Client: The BrnT family toxin from bacteria has a site where greasy strand residues sit beside acidic loops and a charged helix. How can a nanobody cover the grease while accommodating the charges?

The target: MKFEWDTKKEKSNIKKHEVSFEQAAYVFSDAYSLTLFDEEHSEDEDRWILLGKSLNEILLVVVHTFRDKDGIEIVRIISARNATKKEQKIYNERCPL

The starting nanobody: EVQLLESGGGEVQPGGSLRLSCAASGFTLSHYWMSWYRQAPGKQREWVSTIEPNGRTTYAESVKGRFTISRDNAKNTLYLQMSSLRAEDTAVYYCARIYVTLGDYGRGGDENVWGQGTLVTVKP

In silico complex, binder last:
């Protein structure tokens, strides 16, 4: 899986949320991650929201799109933040032990 | 217009099999959490199975190993393959598009969308 992002957006995201997009990329390896389509913000391209675990059991909400470059699917990360307690409950109640 | 149309219900003997279909229109089925629910006479509607956008499937314990949820994205259709049917499986089965929200995201609609249902009867 290949990733891309805007470095200026990552700097802003780190300042605001204390989460890097490198940390966010690890969430895509969580087999129990929850994925949903962001219909409200998918006018130009499909925007997705991913709730899942990064390194050290840190639960993140990652906003991303998919791009196609020469037949290779690229994940473009747009933003990332820590999950709220309510979102942690949603993840825990669906995730099998 | 968003619509879900179930079909494939009918009468079967215990141990028999049926395949339910749910044709979706007005939206891309693979973008959403899609579920089957059922409601037996005099009982509350209960969850049966879910398929997530990423293809992950989950099942109620009462149907695990007997029912299989699947989809055909080219036909925009959801399926429930039911086998080893029992009298307790008698119910109206509903297809649903599930509303899921995470903070400010995931507002594809603001409520679940339901089909009209298809009756499955397992005769004694």
């Amino acid at each position: 899986m290949k990733f891309e992002w805007d470095t200026k957006k990552e700097k802003s995201n780190i300042k605001k949320h204390e989460v890097s997009f490198e940390q966010a990329a690890y969430v895509f390896s969580d087999a129990y991650s929850l994925t949903l389509f962001d219909e409200e913000h998918s006018e130009d391209e499909d925007r997705w929201i991913l709730l899942g675990k990064s390194l050290n059991e840190i639960l993140l909400v990652v906003v991303h799109t998919f791009r196609d470059k020469d037949g290779i699917e690229i994940v473009r990360i747009i933003s990332a933040r820590n999950a709220t307690k309510k979102e942690q409950k949603i993840y825990n109640e669906r995730c099998p032990l | 217009e968003v619509q879900l149309l179930e079909s494939g219900g009918g009468e079967v003997q215990p141990g028999g099999s049926l395949r339910l279909s749910c044709a979706a229109s007005g939206f891309t089925l693979s973008h959403y959490w899609m579920s089957w629910y059922r409601q037996a006479p005099g009982k509350q509607r209960e969850w049966v199975s879910t398929i997530e956008p990423n293809g992950r499937t989950t099942y109620a314990e009462s149907v695990k190993g007997r029912f299989t949820i699947s989809r055909d994205n080219a036909k925009n259709t959801l399926y429930l393959q039911m086998s080893s049917l029992r009298a307790e499986d008698t119910a109206v089965y509903y297809c649903a598009r599930i509303y899921v929200t995470l903070g400010d995201y995931g507002r594809g609609g603001d409520e679940n969308v339901w089909g009209q249902g298809t009756l499955v009867t397992v005769k004694p």

Consultant: However believable they seem, the structures and binding effects here are computed, not measured. Numbering is sequential along each chain, not an antibody scheme.

Client: What about aspartate in place of the binder's Arg56 and phenylalanine in place of Val100?

Consultant: The starting design, our current lead, has no reliable pose, so its contacts are unknown. This variant scores about level, is equally unsettled, and is not kept.

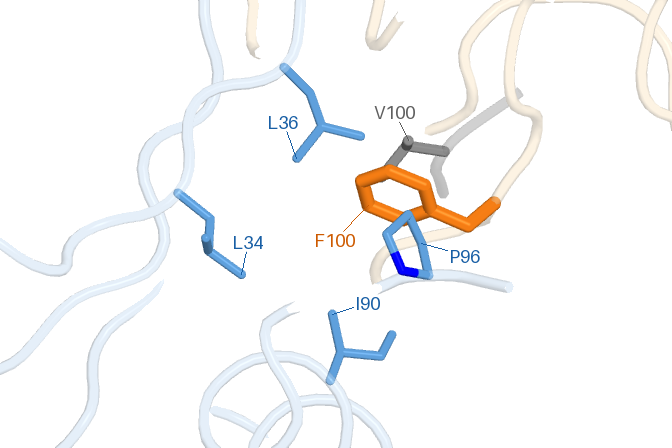
Phenylalanine (new side chain, orange) in place of Val100 (old, gray), with target Leu34, Leu36 and Ile90 (blue). Dashes in these pictures mark polar contacts in a single prediction; the text counts only contacts that most of the models share.

Client: Aspartate in place of Tyr105?

Consultant: That trades a CDR3 ring for a charge. Predicted affinity decreases, with no dependable pose to explain why.

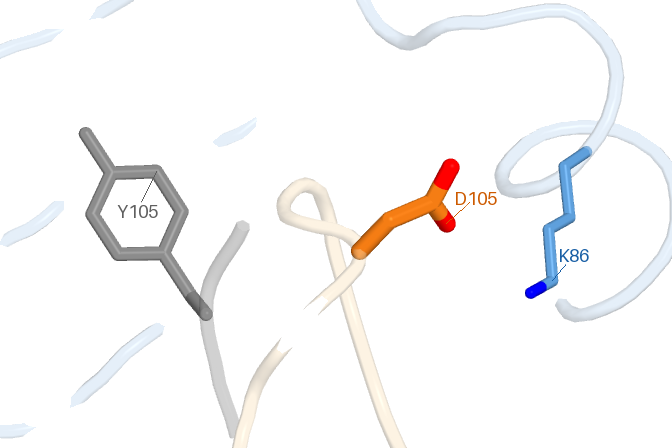
Aspartate in place of Tyr105, old binder overlaid on the new pose, with target Lys86.

Client: Tryptophan in place of His31, serine in place of Pro53 and threonine in place of Asn54?

Consultant: These alter CDR1 and CDR2 together. The design scores below the start, and its placement stays uncertain.

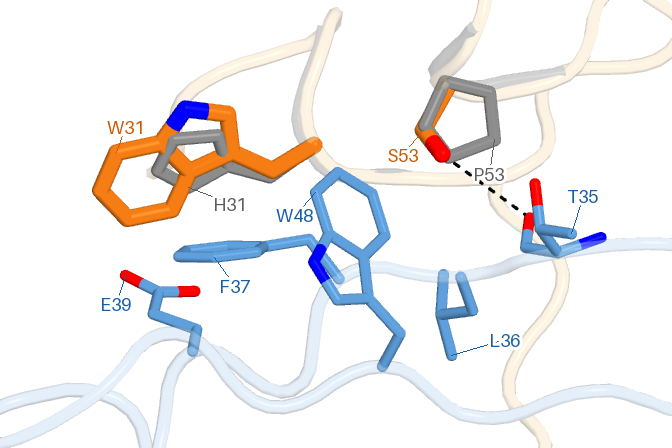
Tryptophan and serine in place of His31 and Pro53, old binder overlaid on the new pose, with target Phe37 and Trp48.

Client: Isoleucine in place of Val100 and aspartate in place of Leu102?

Consultant: Both old residues are greasy parts of CDR3. A weaker binder is expected, though no trustworthy contacts show why.

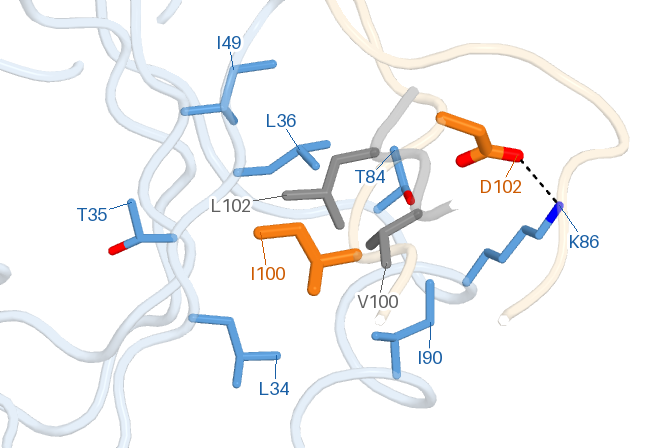
Isoleucine and aspartate in place of Val100 and Leu102, with target Leu34, Leu36 and Lys86.

Client: Tyrosine in place of Arg56 and serine in place of Gly106?

Consultant: CDR2 loses a charge and CDR3 some flexibility. The prediction hardly moves and no clear pose emerges, so the start remains the current lead.

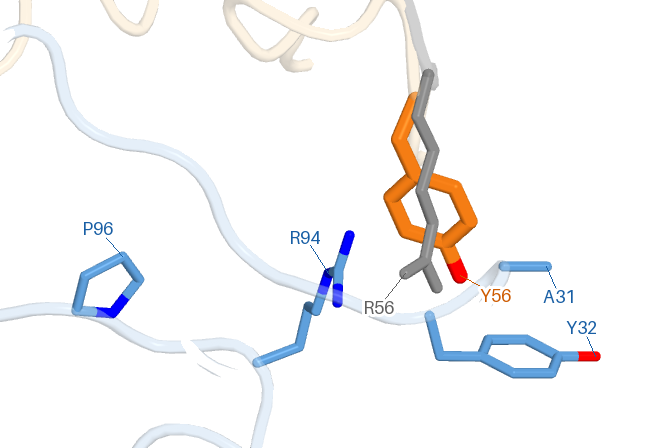
Tyrosine in place of Arg56, with target Tyr32 and Arg94.

Client: Phenylalanine in place of Trp33 and glutamate in place of Gly103?

Consultant: Neither old residue has known partners. Predicted affinity increases, and this becomes the current lead. A credible pose appears: Phe33 in CDR1 rests on target Leu34 and Leu36, while Glu103 in CDR3 hydrogen-bonds to target Thr84, despite the like charge of target Glu87 nearby. The smaller ring may fit the leucines better, but either substitution could be responsible.

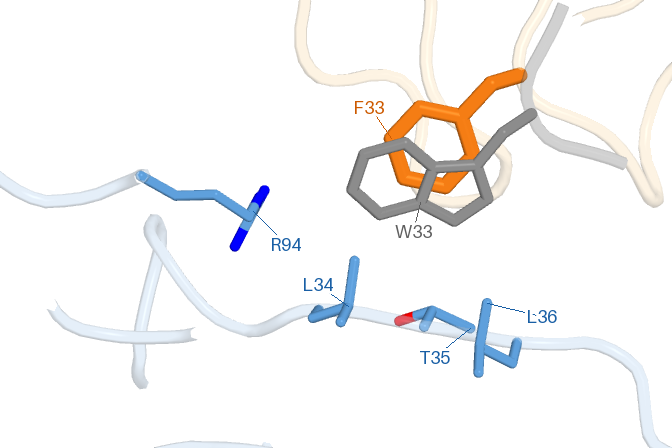
Phenylalanine in place of Trp33, with target Leu34 and Leu36.

Client: Aspartate in place of His31, glutamine in place of Glu52 and serine in place of Asn54?

Consultant: His31 lies against target Phe37 and Trp48, Glu52 forms a salt bridge with target Arg94, and Asn54 grazes target Ser33 and Thr35. The design is far less likely to bind, by the model, and loses its defined pose. Neutralizing the bridge and putting a carboxylate against aromatic rings are both plausible costs.

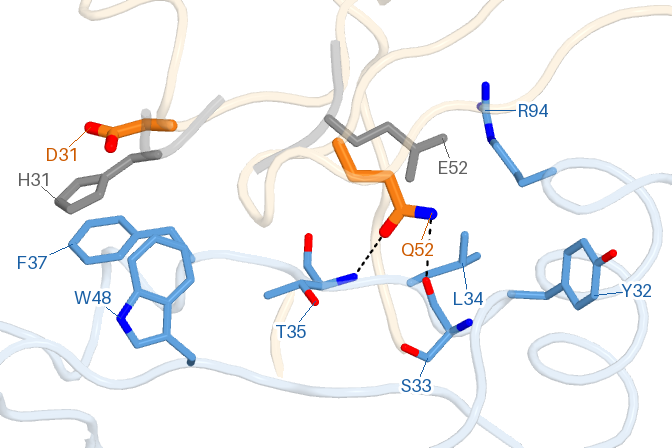
Aspartate and glutamine in place of His31 and Glu52, with target Phe37, Trp48 and Arg94.

Client: Arginine in place of His31, phenylalanine in place of Leu102 and glycine in place of Glu103?

Consultant: His31 meets those aromatics, Leu102 nestles against target Leu36, Leu51 and Glu87, and Glu103 bonds to target Thr84. Predicted affinity decreases sharply, leaving no reliable pose. The bulkier residues may not fit, or the lost hydrogen bond may matter.

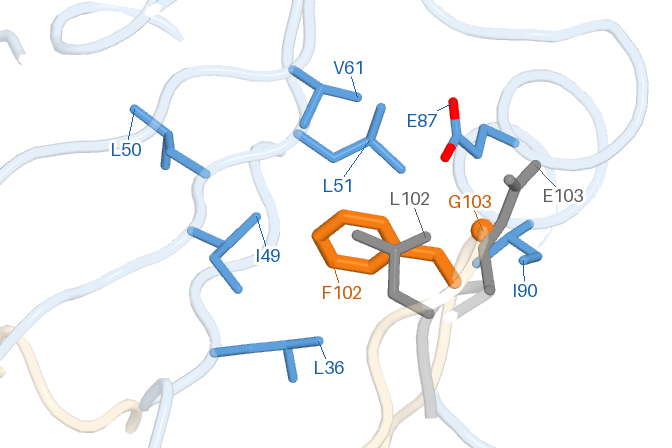
Phenylalanine and glycine in place of Leu102 and Glu103, with target Leu36, Leu51 and Glu87.

Client: Glycine in place of Asn54 and leucine in place of Arg56?

Consultant: Asn54 makes only glancing contact; Arg56 leans on target Tyr32, near the positive target Arg94. This scores far above the current lead and replaces it. Leu56 keeps the tyrosine contact, the pose shifts, and binder Phe33 and Tyr37 reach target Leu97. Relief of charge repulsion may help, as may glycine's backbone freedom.

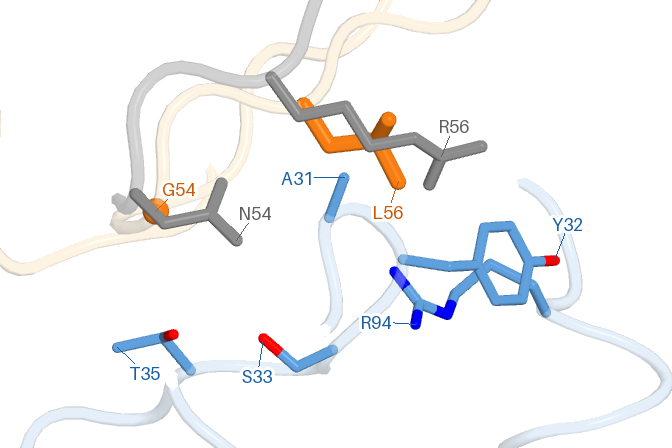
Glycine and leucine in place of Asn54 and Arg56, with target Tyr32, Thr35 and Arg94.

Client: Arginine in place of Leu56 and asparagine in place of Gly106?

Consultant: Leu56 sits on target Tyr32, and Gly106 brushes target Leu97. A much weaker binder is expected. Arg56 again approaches target Arg94, Asn106 finds no steady partner, and the shifted pose loses a hydrogen bond from binder His31 to target Asp46. Repulsion may contribute in this pose, but the substitutions cannot be separated.

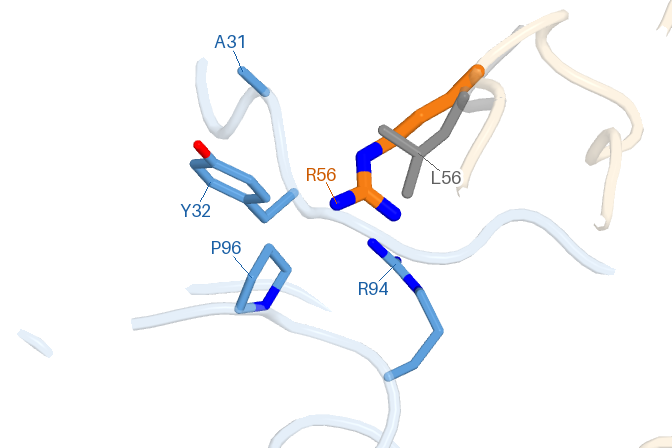
Arginine in place of Leu56, with target Tyr32 and Arg94.

Client: Aspartate in place of Pro53 and valine in place of Leu102?

Consultant: Pro53 contacts target Thr35 and Trp48; Leu102 contacts target Leu36, Val61 and Glu87. The design scores far below the current lead and cannot be placed reliably. Valine may be too short, and aspartate may suit the tryptophan surface poorly.

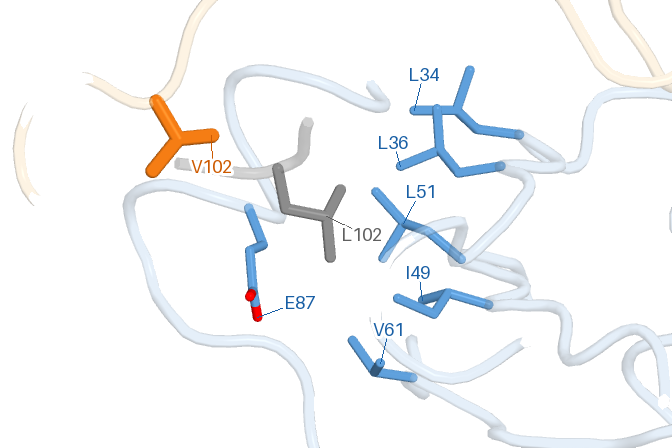
Valine in place of Leu102, overlaid on the earlier pose, with target Leu36, Val61 and Glu87.

Client: Tyrosine in place of Ile98?

Consultant: Ile98, in CDR3, presses on target Leu97. Predicted affinity increases, so Tyr98 is carried forward. It has no steady target contact itself, and binder Phe33 and Tyr37 also release Leu97. Instead, binder Tyr32 meets target Glu39, and binder Tyr99 hydrogen-bonds to the target backbone at Phe37 and Glu39. The benefit looks indirect, perhaps through reshaping the loop.

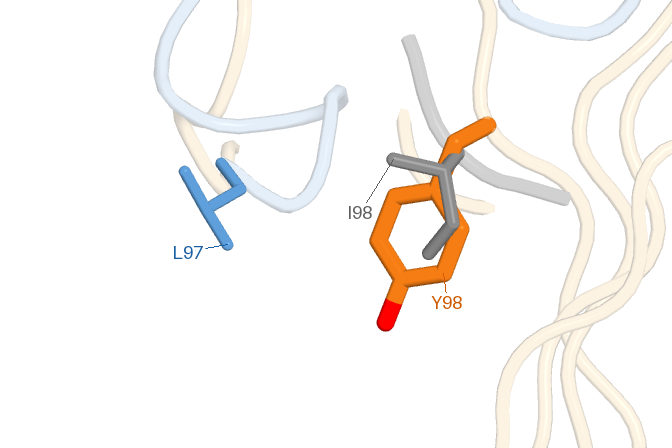
Tyrosine in place of Ile98, with target Leu97.

Client: Arginine in place of Leu56, asparagine in place of Asp104 and asparagine in place of Gly106?

Consultant: Leu56 now only skims target Ala31 and Arg94; the other two lack stable partners. The design is more likely to bind, by the model, and becomes the current lead. Arg56 lies along target Arg94 and hydrogen-bonds to its backbone despite their like charges. Asn104 has no steady contact, while Asn106 grazes target Lys86, Ile90 and Glu93. Two of these substitutions fare badly together in the earlier setting, so Tyr98 or Asn104 probably changes what they can do.

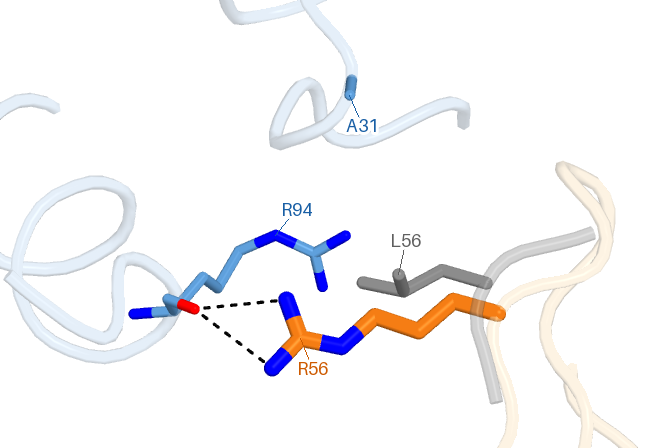
Arginine in place of Leu56, with target Ala31 and Arg94.

Client: Phenylalanine in place of Tyr105?

Consultant: Tyr105 covers target Leu34 and Ile90. Predicted affinity is essentially unchanged, and tyrosine stays. Phenylalanine covers the same pair, suggesting that the ring matters more than the hydroxyl.

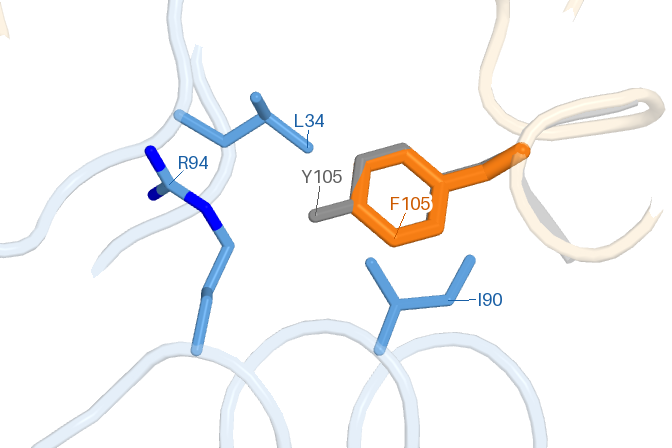
Phenylalanine in place of Tyr105, with target Leu34 and Ile90.

Client: Glycine in place of Asn106?

Consultant: Asn106 lightly touches the target helix. The design scores about the same, so the current lead stands. Gly106 makes a backbone hydrogen bond with target Pro96 and Tyr105 reaches target Arg94, but Phe33 loses target Leu34 and Leu102 loses target Leu51. Gains and losses may cancel.

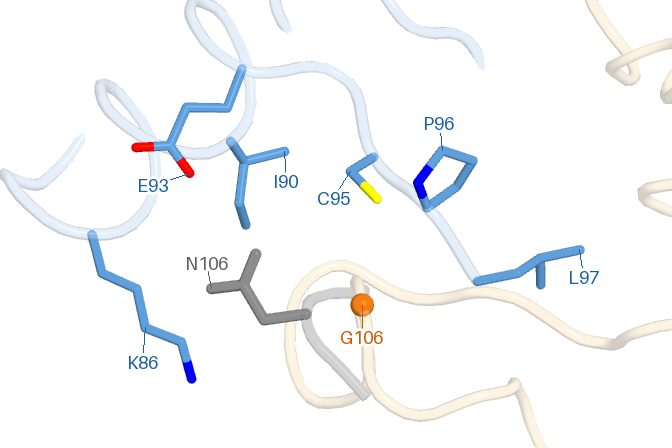
Glycine in place of Asn106, with target Ile90, Glu93 and Pro96.

Client: Phenylalanine in place of His31 and arginine in place of Asn106?

Consultant: His31 rests on target Phe37 and Trp48 and hydrogen-bonds to target Asp46; Asn106 skims the helix. Predicted affinity decreases steeply, and the pose becomes uncertain. Phenylalanine cannot make histidine's hydrogen bond, which may explain this, though arginine near target Lys86 could also hurt.

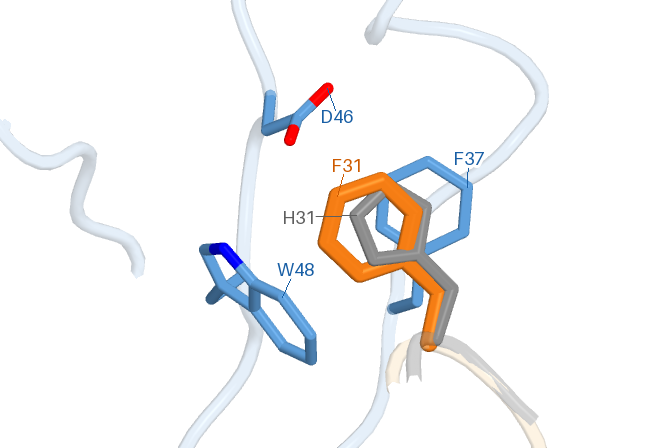
Phenylalanine in place of His31, overlaid on the earlier pose, with target Phe37, Asp46 and Trp48.

Client: Tyrosine in place of Phe33?

Consultant: Phe33 sits on target Leu34 and Leu36. With just that added hydroxyl, the design is expected to be a far weaker binder. Tyr33 keeps only Leu36 and the pose shifts, parting binder Tyr32 from target Glu39 and binder Arg56 from target Arg94. This greasy patch probably offers a hydroxyl too little room or no partner.

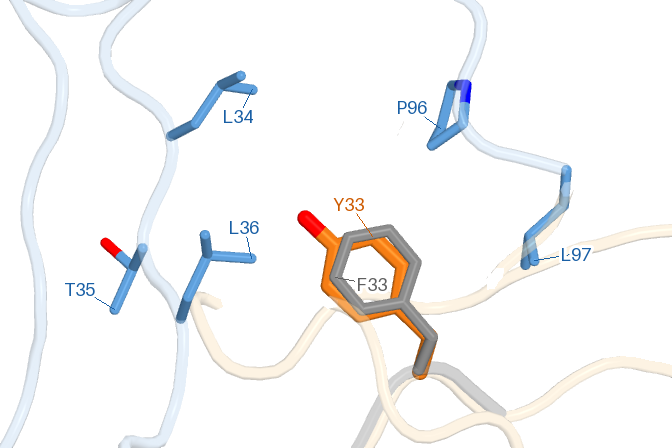
Tyrosine in place of Phe33, with target Leu34 and Leu36.

Client: Which design comes out best?

Consultant: The one carrying Phe33, Gly54, Tyr98, Glu103, Asn104 and Asn106, with Arg56 restored. It scores far above the start and has a confidently predicted interface.

Its sequence: EVQLLESGGGEVQPGGSLRLSCAASGFTLSHYFMSWYRQAPGKQREWVSTIEPGGRTTYAESVKGRFTISRDNAKNTLYLQMSSLRAEDTAVYYCARYYVTLENYNRGGDENVWGQGTLVTVKP

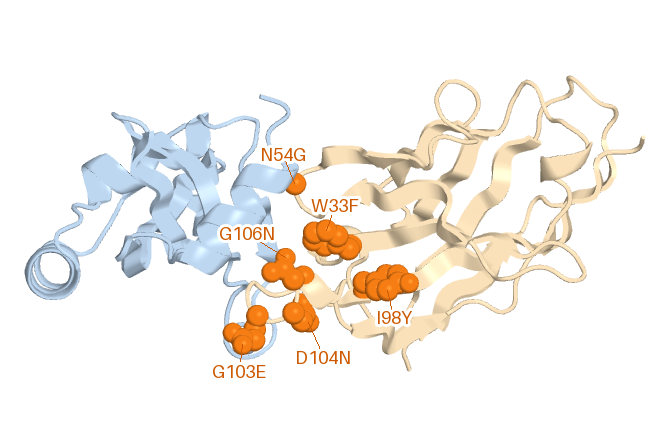
The final complex, target pale blue and binder pale orange, with side chains that differ from the start as orange spheres.

Client: So what does this target want?

Consultant: The predictions favor a hydrophobic center: phenylalanine at binder position 33 on target Leu34 and Leu36, Val100 also on Leu36, leucine at 102 reaching target Leu51 and Val61, and tyrosine or phenylalanine at 105 against target Leu34 and Ile90.

Around it, they favor Pro53 on target Trp48 and well-matched polar groups. His31 combines aromatic packing with a bond to target Asp46, binder Tyr32 and Tyr99 engage target Glu39, and Glu52 and Glu103 form salt bridges with target Arg94 and Lys86, respectively. Tyrosine at 98 seems to help indirectly, while arginine at 56 depends on its setting.

They argue most directly against a hydroxyl at 33. Designs replacing His31, Glu52, Pro53 or Leu102 also score lower, though always with other substitutions that may share the blame.